A Nanobody Against a Streptomyces TetR Family Regulator

One aspartate stands out on the helical surface of this target, a TetR family transcriptional regulator C-terminal domain-containing protein from Streptomyces. The starting nanobody meets it with three CDR2 side chains, while CDR3 lies along a neighbouring, largely hydrophobic stretch. Every structure and outcome here comes from computation, with nothing measured.

The target: MPSRQACAGETELRPAVGKSFHAFWDGVQASPGEQLAGYELVHYALRQAGMEKLARRQYRHYLDVHEDLVTDIAEQTGVRWTVPGPVLARCLNSVLDGLTMCWLIDRDTESNRAVLDLTGRHLETLAVSRADVLSA

The starting nanobody: DVQLVESGGGVVQPGGSLRLSCVASGYLSRFPVLGWYRQAPGKEREKVAHIWVVGIIKYADSAKGRFTISRDESKNTVYLQMNSLRPEDTAAYYCRAISFSLFPDYWGQGTLVTVSS

Folding the sequences together gives this model.
Amino acid sequence: MPSRQACAGETELRPAVGKSFHAFWDGVQASPGEQLAGYELVHYALRQAGMEKLARRQYRHYLDVHEDLVTDIAEQTGVRWTVPGPVLARCLNSVLDGLTMCWLIDRDTESNRAVLDLTGRHLETLAVSRADVLSA
Amino acid sequence: DVQLVESGGGVVQPGGSLRLSCVASGYLSRFPVLGWYRQAPGKEREKVAHIWVVGIIKYADSAKGRFTISRDESKNTVYLQMNSLRPEDTAAYYCRAISFSLFPDYWGQGTLVTVSS
């Protein structure tokens, strides 16, 4: 099926998460030099007096993106997260940063895809149907 | 590197319509979020709409009911259909591609929309 149909209105949690992870991973693989430069910028900012605001702003931005994503996915798929959105966002950001760094070091795409699958299965356990909640 | 090129701006009367296009140099599906932003003279840039790779769409309150964001993967293009345009919609409109990485997002150069009688 065309990718437009697969993207349009995913109503099931696991496929929606899966597509988001594939987009993330495709982006990392397309520009590894840019990924490395991003980490170098953050590490530099953390070491330079007066530049901590830059690091915090950039990190806040990416946490907000993750939180917006999980909020929008929950709305679209009819689920409610059993953990706070900010906690979930930090968890996802931590996993994705770790996977990126590991891959920059060893280029082991297969292992990273396995971890993304594991993470997707874990997220499924943190969601409950909104219909079930409302019926209680 | 990714390049985003906007087009479709112009001058239109109040109540009119315009369709903005943003063509990317790579596959749109690799970006989890694509969006349209605008900046009126003397104001801060503001989000108008965004679309997630999974098809989820969000609009700013000022755009709801009048604007429609969409994407065409086969043409590597994101659209903003703007209907019932008002003078306050006058702004430079920018396409944005957001990644999950720490590297800065990608922006287009903008296309100007002027709504005046």

Numbering is sequential along each chain, with no antibody scheme. Each candidate carries one mutation and is compared with the parent, the best design so far.

What happens with histidine in place of the binder's Tyr106, a CDR3 residue that only grazes the target's Glu34?

Result: predicted affinity is essentially unchanged, and the parent stays. Histidine finds no lasting contact, which suggests that this position contributes little with either ring.

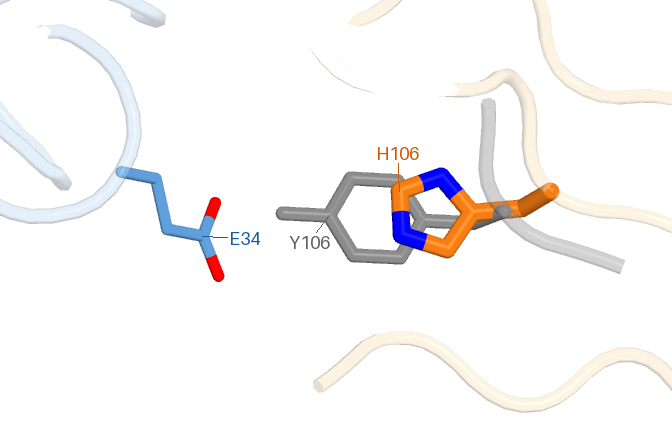
Histidine in place of Tyr106 near Glu34, with the old side chain gray, the new one orange and target residues blue. The close-ups each come from a single predicted structure, whose polar contacts are dashed; the description keeps to bonds found in a majority of the models.

The binder's Phe100, in CDR3, rests against the target's Phe24, Val65 and Leu69. What does glutamate do in its place?

Result: predicted affinity decreases. The candidate yields no reliable pose, so its contacts cannot be read. A carboxylate is costly to strip of water, and these hydrophobic neighbours probably offer nothing in return.

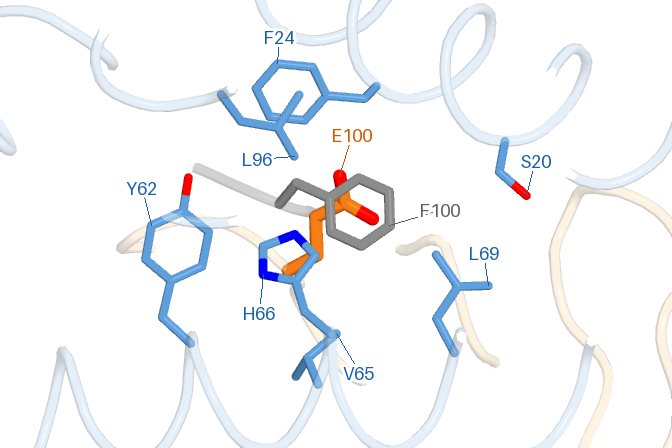
Glutamate in place of Phe100, with target residues including Phe24, Val65 and Leu69.

In CDR2, the binder's Val54 leans on the target's Lys19. How does isoleucine fare in its place?

Result: predicted affinity increases, and this candidate becomes the parent. Ile54 still touches Lys19, and its extra carbon may cover the lysine's aliphatic stem better. Elsewhere, the binder's Leu102 gains the target's Gly38 and the binder's Lys58 loses its packing on the target's Asp72, so the cause may not be purely local.

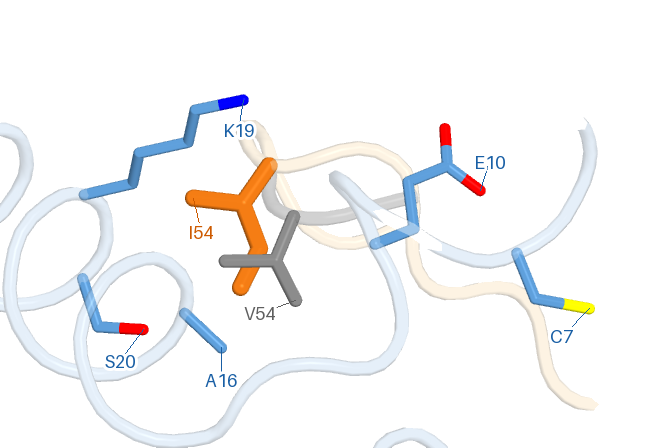
Isoleucine in place of Val54, with the target's Ala16, Lys19 and Ser20.

The binder's Leu102, in CDR3, sits among the target's Gly38, Tyr39, Val42, Tyr59 and Tyr62, its backbone hydrogen-bonded to Gln58. What if tyrosine takes its place?

Result: there is no real change in predicted affinity, and leucine stays. Tyrosine keeps those contacts and adds hydrogen bonds to the target's Asn93 and Asp97. Burying polar groups may cost about as much as the new bonds return.

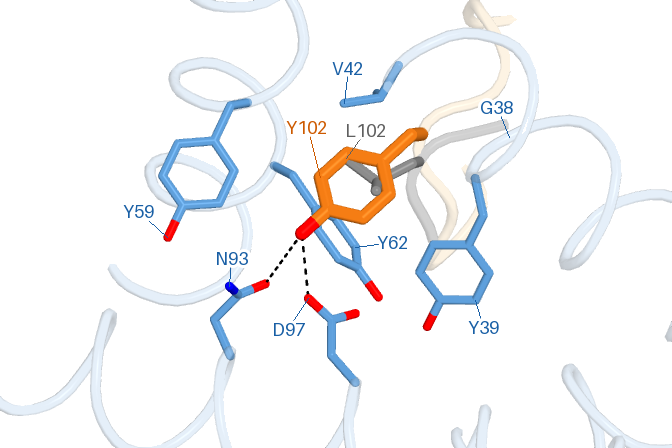
Tyrosine in place of Leu102, with the target's Tyr39, Tyr62, Asn93 and Asp97.

Next door, the binder's Phe103 lies against the target's Glu34 and Ala37. What follows from glutamine in its place?

Result: the mutation decreases predicted affinity. Glutamine touches the target's Glu34 and Gln35 but leaves Ala37, and its amide finds no hydrogen bond. Nonpolar cover seems to matter here.

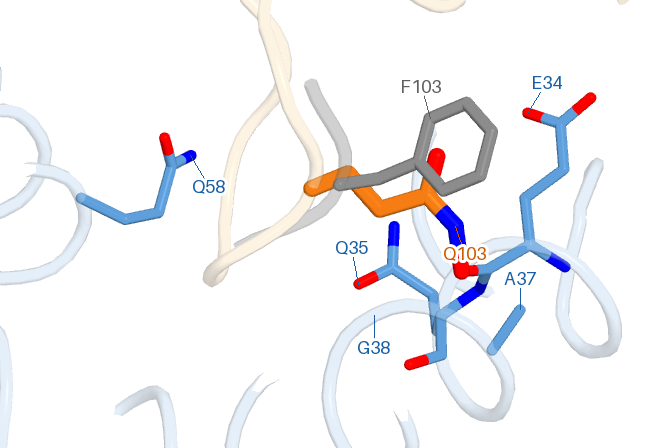
Glutamine in place of Phe103, with the target's Glu34, Gln35 and Ala37.

What about serine in place of the binder's Leu102, in the pocket lined by the target's Gly38, Tyr39, Val42, Tyr59 and Tyr62?

Result: predicted affinity decreases. Serine still touches the target's Tyr39 and hydrogen-bonds to Gln35 and, through its own backbone, to Tyr62. The other packing and the bond to the target's Gln58 disappear, and the new bonds apparently cannot pay for an underfilled pocket.

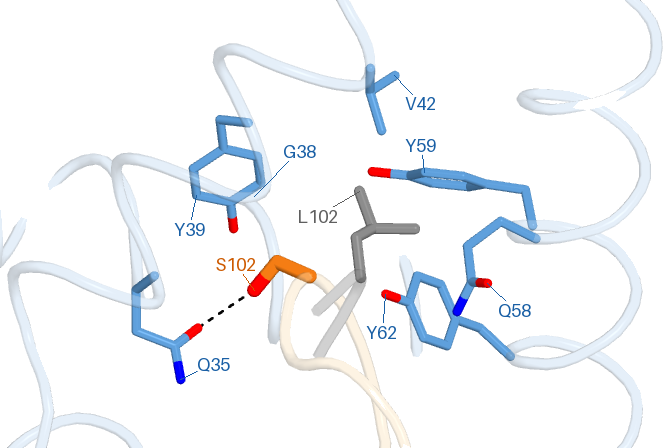
Serine in place of Leu102, with the target's Gln35, Tyr39, Gln58 and Tyr62.

The binder's Ser101, also in CDR3, just brushes the target's Gln35 and Tyr62. How does phenylalanine do in its place?

Result: predicted affinity holds about level, so the parent is kept. The ring reaches the target's Phe24, Tyr39, Tyr59, Tyr62, Asn93 and Asp97. However, the binder's Leu102 shifts toward the target's Gln35, giving up its packing on Tyr59 and Tyr62 and its bond to Gln58. The two neighbours probably compete for the same space.

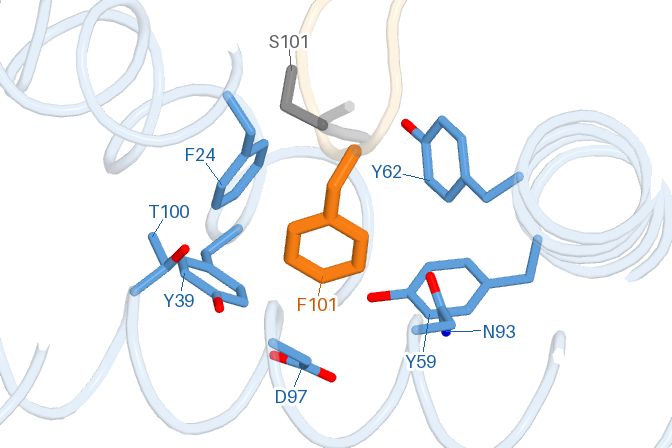
Phenylalanine in place of Ser101, with the target's Phe24, Tyr39, Tyr59 and Tyr62.

In CDR1, the binder's Pro32 makes only glancing contact with the target's Ala23. What comes of leucine in its place?

Result: an increase in predicted affinity makes this the new parent. Leu32 merely grazes the target's Val65, so its own contacts do not explain the gain. The binder's Phe100 moves off the target's His66 and Leu69 and onto Gly27, hinting that the loops settle differently.

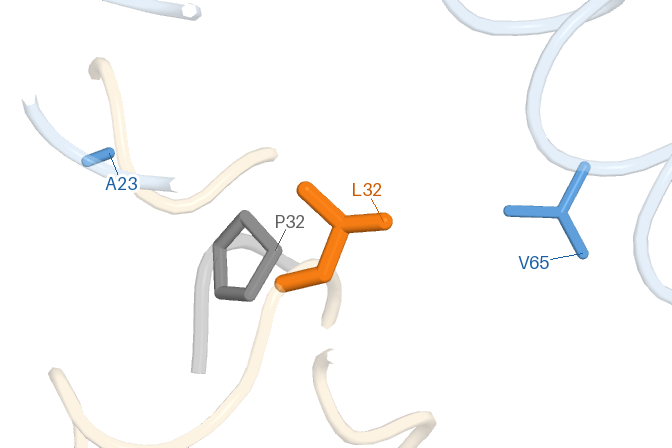
Leucine in place of Pro32, with the target's Ala23 and Val65.

The binder's Trp52, in CDR2, spans the target's Val65, Asp68, Leu69 and Asp72, and hydrogen-bonds to Asp72. What happens with tyrosine in its place?

Result: predicted affinity decreases sharply. Tyrosine keeps only the target's Asp68 and Leu69, and the pose shifts, bringing the binder's Asp1 near the like-charged target Glu34. The indole probably supplies both breadth and a well-placed hydrogen-bond donor, which the smaller ring cannot match.

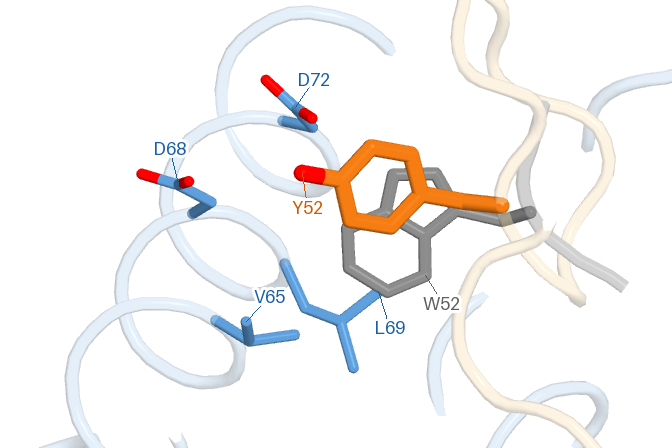
Tyrosine in place of Trp52, with the target's Val65, Asp68, Leu69 and Asp72.

The binder's Phe100 now lies on the target's Ala23, Phe24 and Gly27, with a backbone hydrogen bond to Tyr62. What does lysine do in its place?

Result: the decrease in predicted affinity is large. Lysine forms a salt bridge with the target's Asp97 and touches Phe24, Val28 and Leu96, but the pose shifts and the binder's Leu102 loses its bond to the target's Gln58. With both charges faring poorly, this spot appears to prefer a nonpolar side chain.

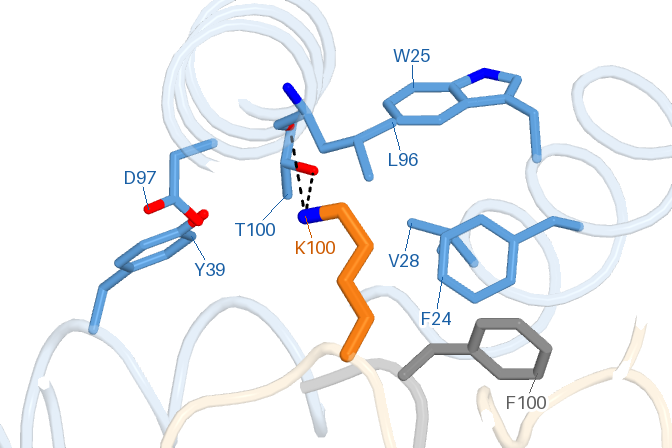
Lysine in place of Phe100, with the target's Phe24, Val28, Leu96 and Asp97.

In the current parent, the binder's Phe103 contacts the target's Leu41, Val42 and Gln58. How does leucine fare in its place?

Result: predicted affinity increases, and Leu103 is carried forward. It settles on the target's Glu34, Ala37 and Gly38, with a backbone hydrogen bond to Gln58. Leucine may fit this stretch of helix more closely than a ring does, while keeping the nonpolar character that glutamine lacks.

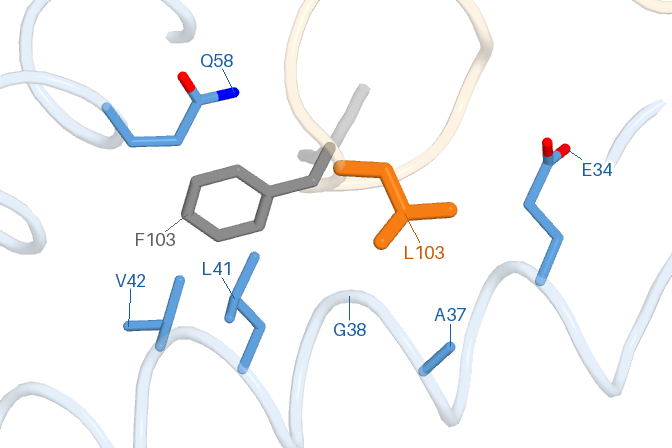
Leucine in place of Phe103, with the target's Glu34, Ala37, Gly38 and Gln58.

Back in CDR2, the binder's Ile56 nestles against the target's Asp72, Ile73 and Gln76. What if glutamine stands in its place?

Result: this candidate's predicted affinity decreases. Glutamine keeps the target's Gln76, touches Gly9 and hydrogen-bonds to the backbone of Glu10, but leaves Asp72 and Ile73. The lost packing likely outweighs the new bond.

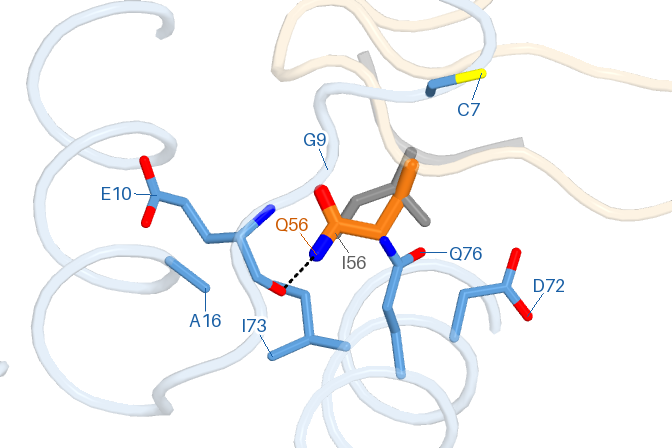
Glutamine in place of Ile56, with the target's Gly9, Glu10, Asp72, Ile73 and Gln76.

And what of histidine in place of the same Ile56, beside the target's Asp72, Ile73 and Gln76?

Result: again predicted affinity decreases. Histidine retains the target's Ile73 and Gln76 and makes the same Gly9 and Glu10 contacts as glutamine, but loses Asp72. A flat polar ring seems to suit this surface less than a branched hydrocarbon.

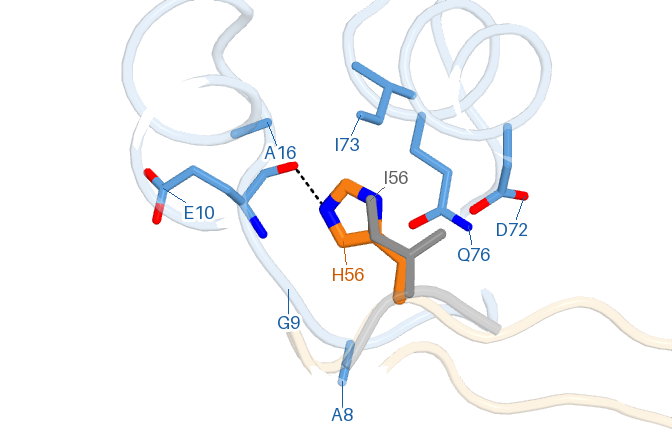
Histidine in place of Ile56, with the target's Gly9, Glu10, Ile73 and Gln76.

With Leu32 and Leu103 present, the binder's Leu102 touches the target's Gly38, Tyr39, Val42 and Tyr62. How does serine in its place behave in this setting?

Result: predicted affinity decreases here too. Serine keeps the backbone bond to the target's Gln58, touches Tyr62 and bonds to the backbone of Gly38, but loses Tyr39 and Val42. Since the Gln58 bond survives this time, missing hydrophobic bulk is the likelier common cause.

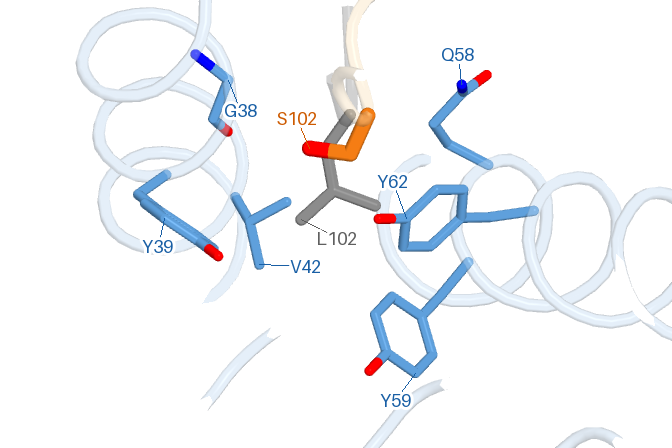
Serine in place of Leu102, with the target's Gly38, Tyr39, Val42, Gln58 and Tyr62.

The binder's Lys58, in CDR2, forms salt bridges with the target's Asp72 and Glu75. What happens with leucine in its place?

Result: a decrease in predicted affinity follows. Leucine hardly reaches Asp72 and cannot pair with either carboxylate, so the positive charge is probably what counts.

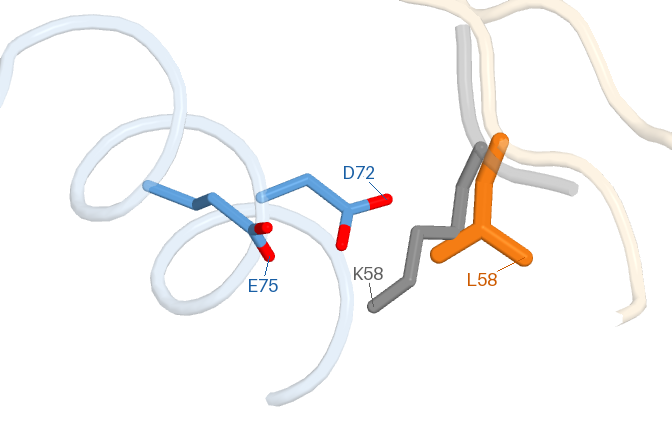
Leucine in place of Lys58, with the target's Asp72 and Glu75.

Valine is isoleucine shortened by one carbon. How does it do in place of the binder's Ile56, against the target's Asp72, Ile73 and Gln76?

Result: predicted affinity decreases. Valine holds the target's Asp72 and Gln76 but falls short of Ile73. Of the residues tried here, only isoleucine touches all three, which may explain its advantage.

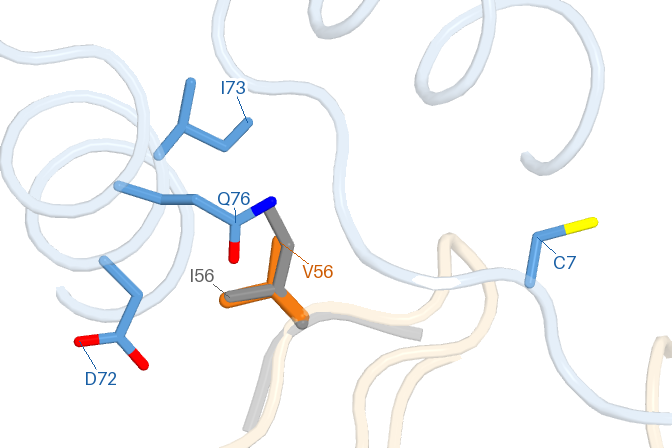
Valine in place of Ile56, with the target's Asp72, Ile73 and Gln76.

The binder's Val53, in CDR2, rests on the target's Ala23. What does leucine do in its place?

Result: the mutation brings a decrease in predicted affinity. Leucine touches the same alanine and nothing more, so the contacts leave the loss unexplained.

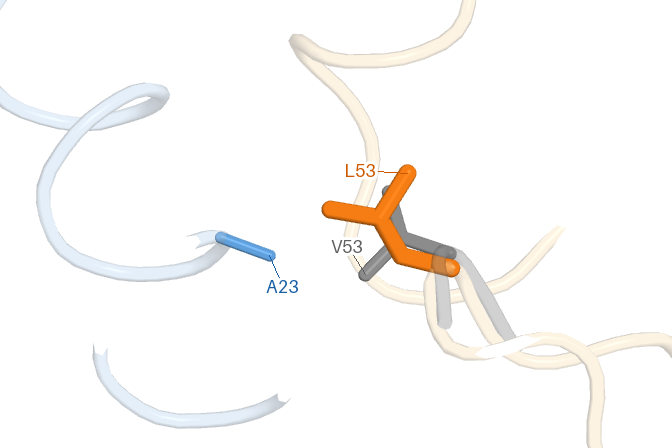
Leucine in place of Val53, with the target's Ala23.

What about tryptophan in place of the binder's Leu102, among the target's Gly38, Tyr39, Val42 and Tyr62?

Result: predicted affinity decreases, and the parent stands. Tryptophan keeps leucine's contacts, adds packing on the target's Gln58, Tyr59 and Asp97, and hydrogen-bonds to Asp97. The contacts do not account for the loss, though a pocket that tolerates tyrosine may be strained by the larger indole.

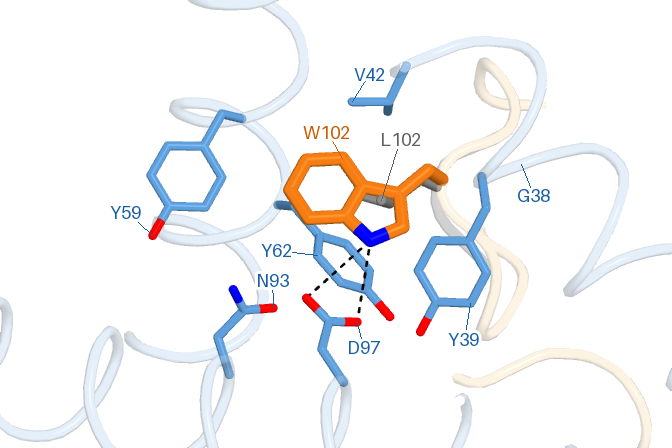
Tryptophan in place of Leu102, with the target's Tyr39, Val42, Tyr59, Tyr62 and Asp97.

The best design carries leucine in place of Pro32, isoleucine in place of Val54 and leucine in place of Phe103. Its predicted affinity is far higher than the starting nanobody's, and its interface is modelled with confidence.

Its sequence: DVQLVESGGGVVQPGGSLRLSCVASGYLSRFLVLGWYRQAPGKEREKVAHIWVIGIIKYADSAKGRFTISRDESKNTVYLQMNSLRPEDTAAYYCRAISFSLLPDYWGQGTLVTVSS

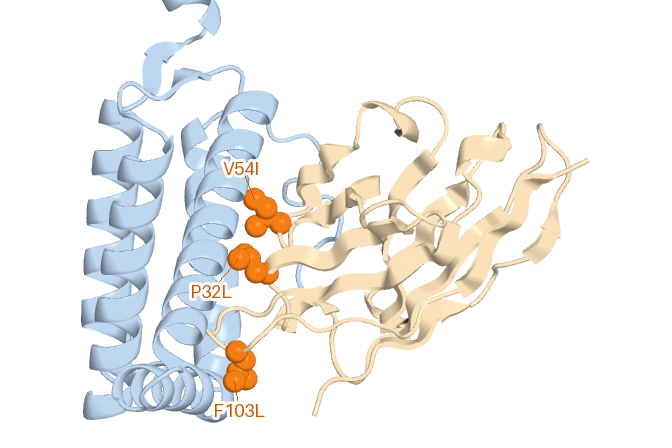
The whole final complex, with the target pale blue, the binder pale orange and the side chains that differ from the start as orange spheres.

What, then, does this target want? Around its Asp72, the predictions favor three binder residues from CDR2: tryptophan at 52 for broad packing and a hydrogen bond, isoleucine at 56 to reach the target's Ile73, and lysine at 58 to pair with Asp72 and Glu75. Nearby, they prefer valine at binder position 53 and isoleucine at 54, and in CDR1 leucine at 32, whose benefit may be indirect.

In CDR3, the predictions favor nonpolar side chains of fitting size: phenylalanine at 100 against the target's Phe24, leucine at 102 between the target's Tyr39, Val42 and Tyr62, and leucine at 103 over the target's Ala37 and Gly38. They argue against charge at binder position 100, serine or tryptophan at 102, polar replacements at 56 or 103, shorter side chains at 52 or 56, and removing the charge at 58. Extra contacts and hydrogen bonds alone do not reliably increase predicted affinity, especially when they displace hydrophobic packing.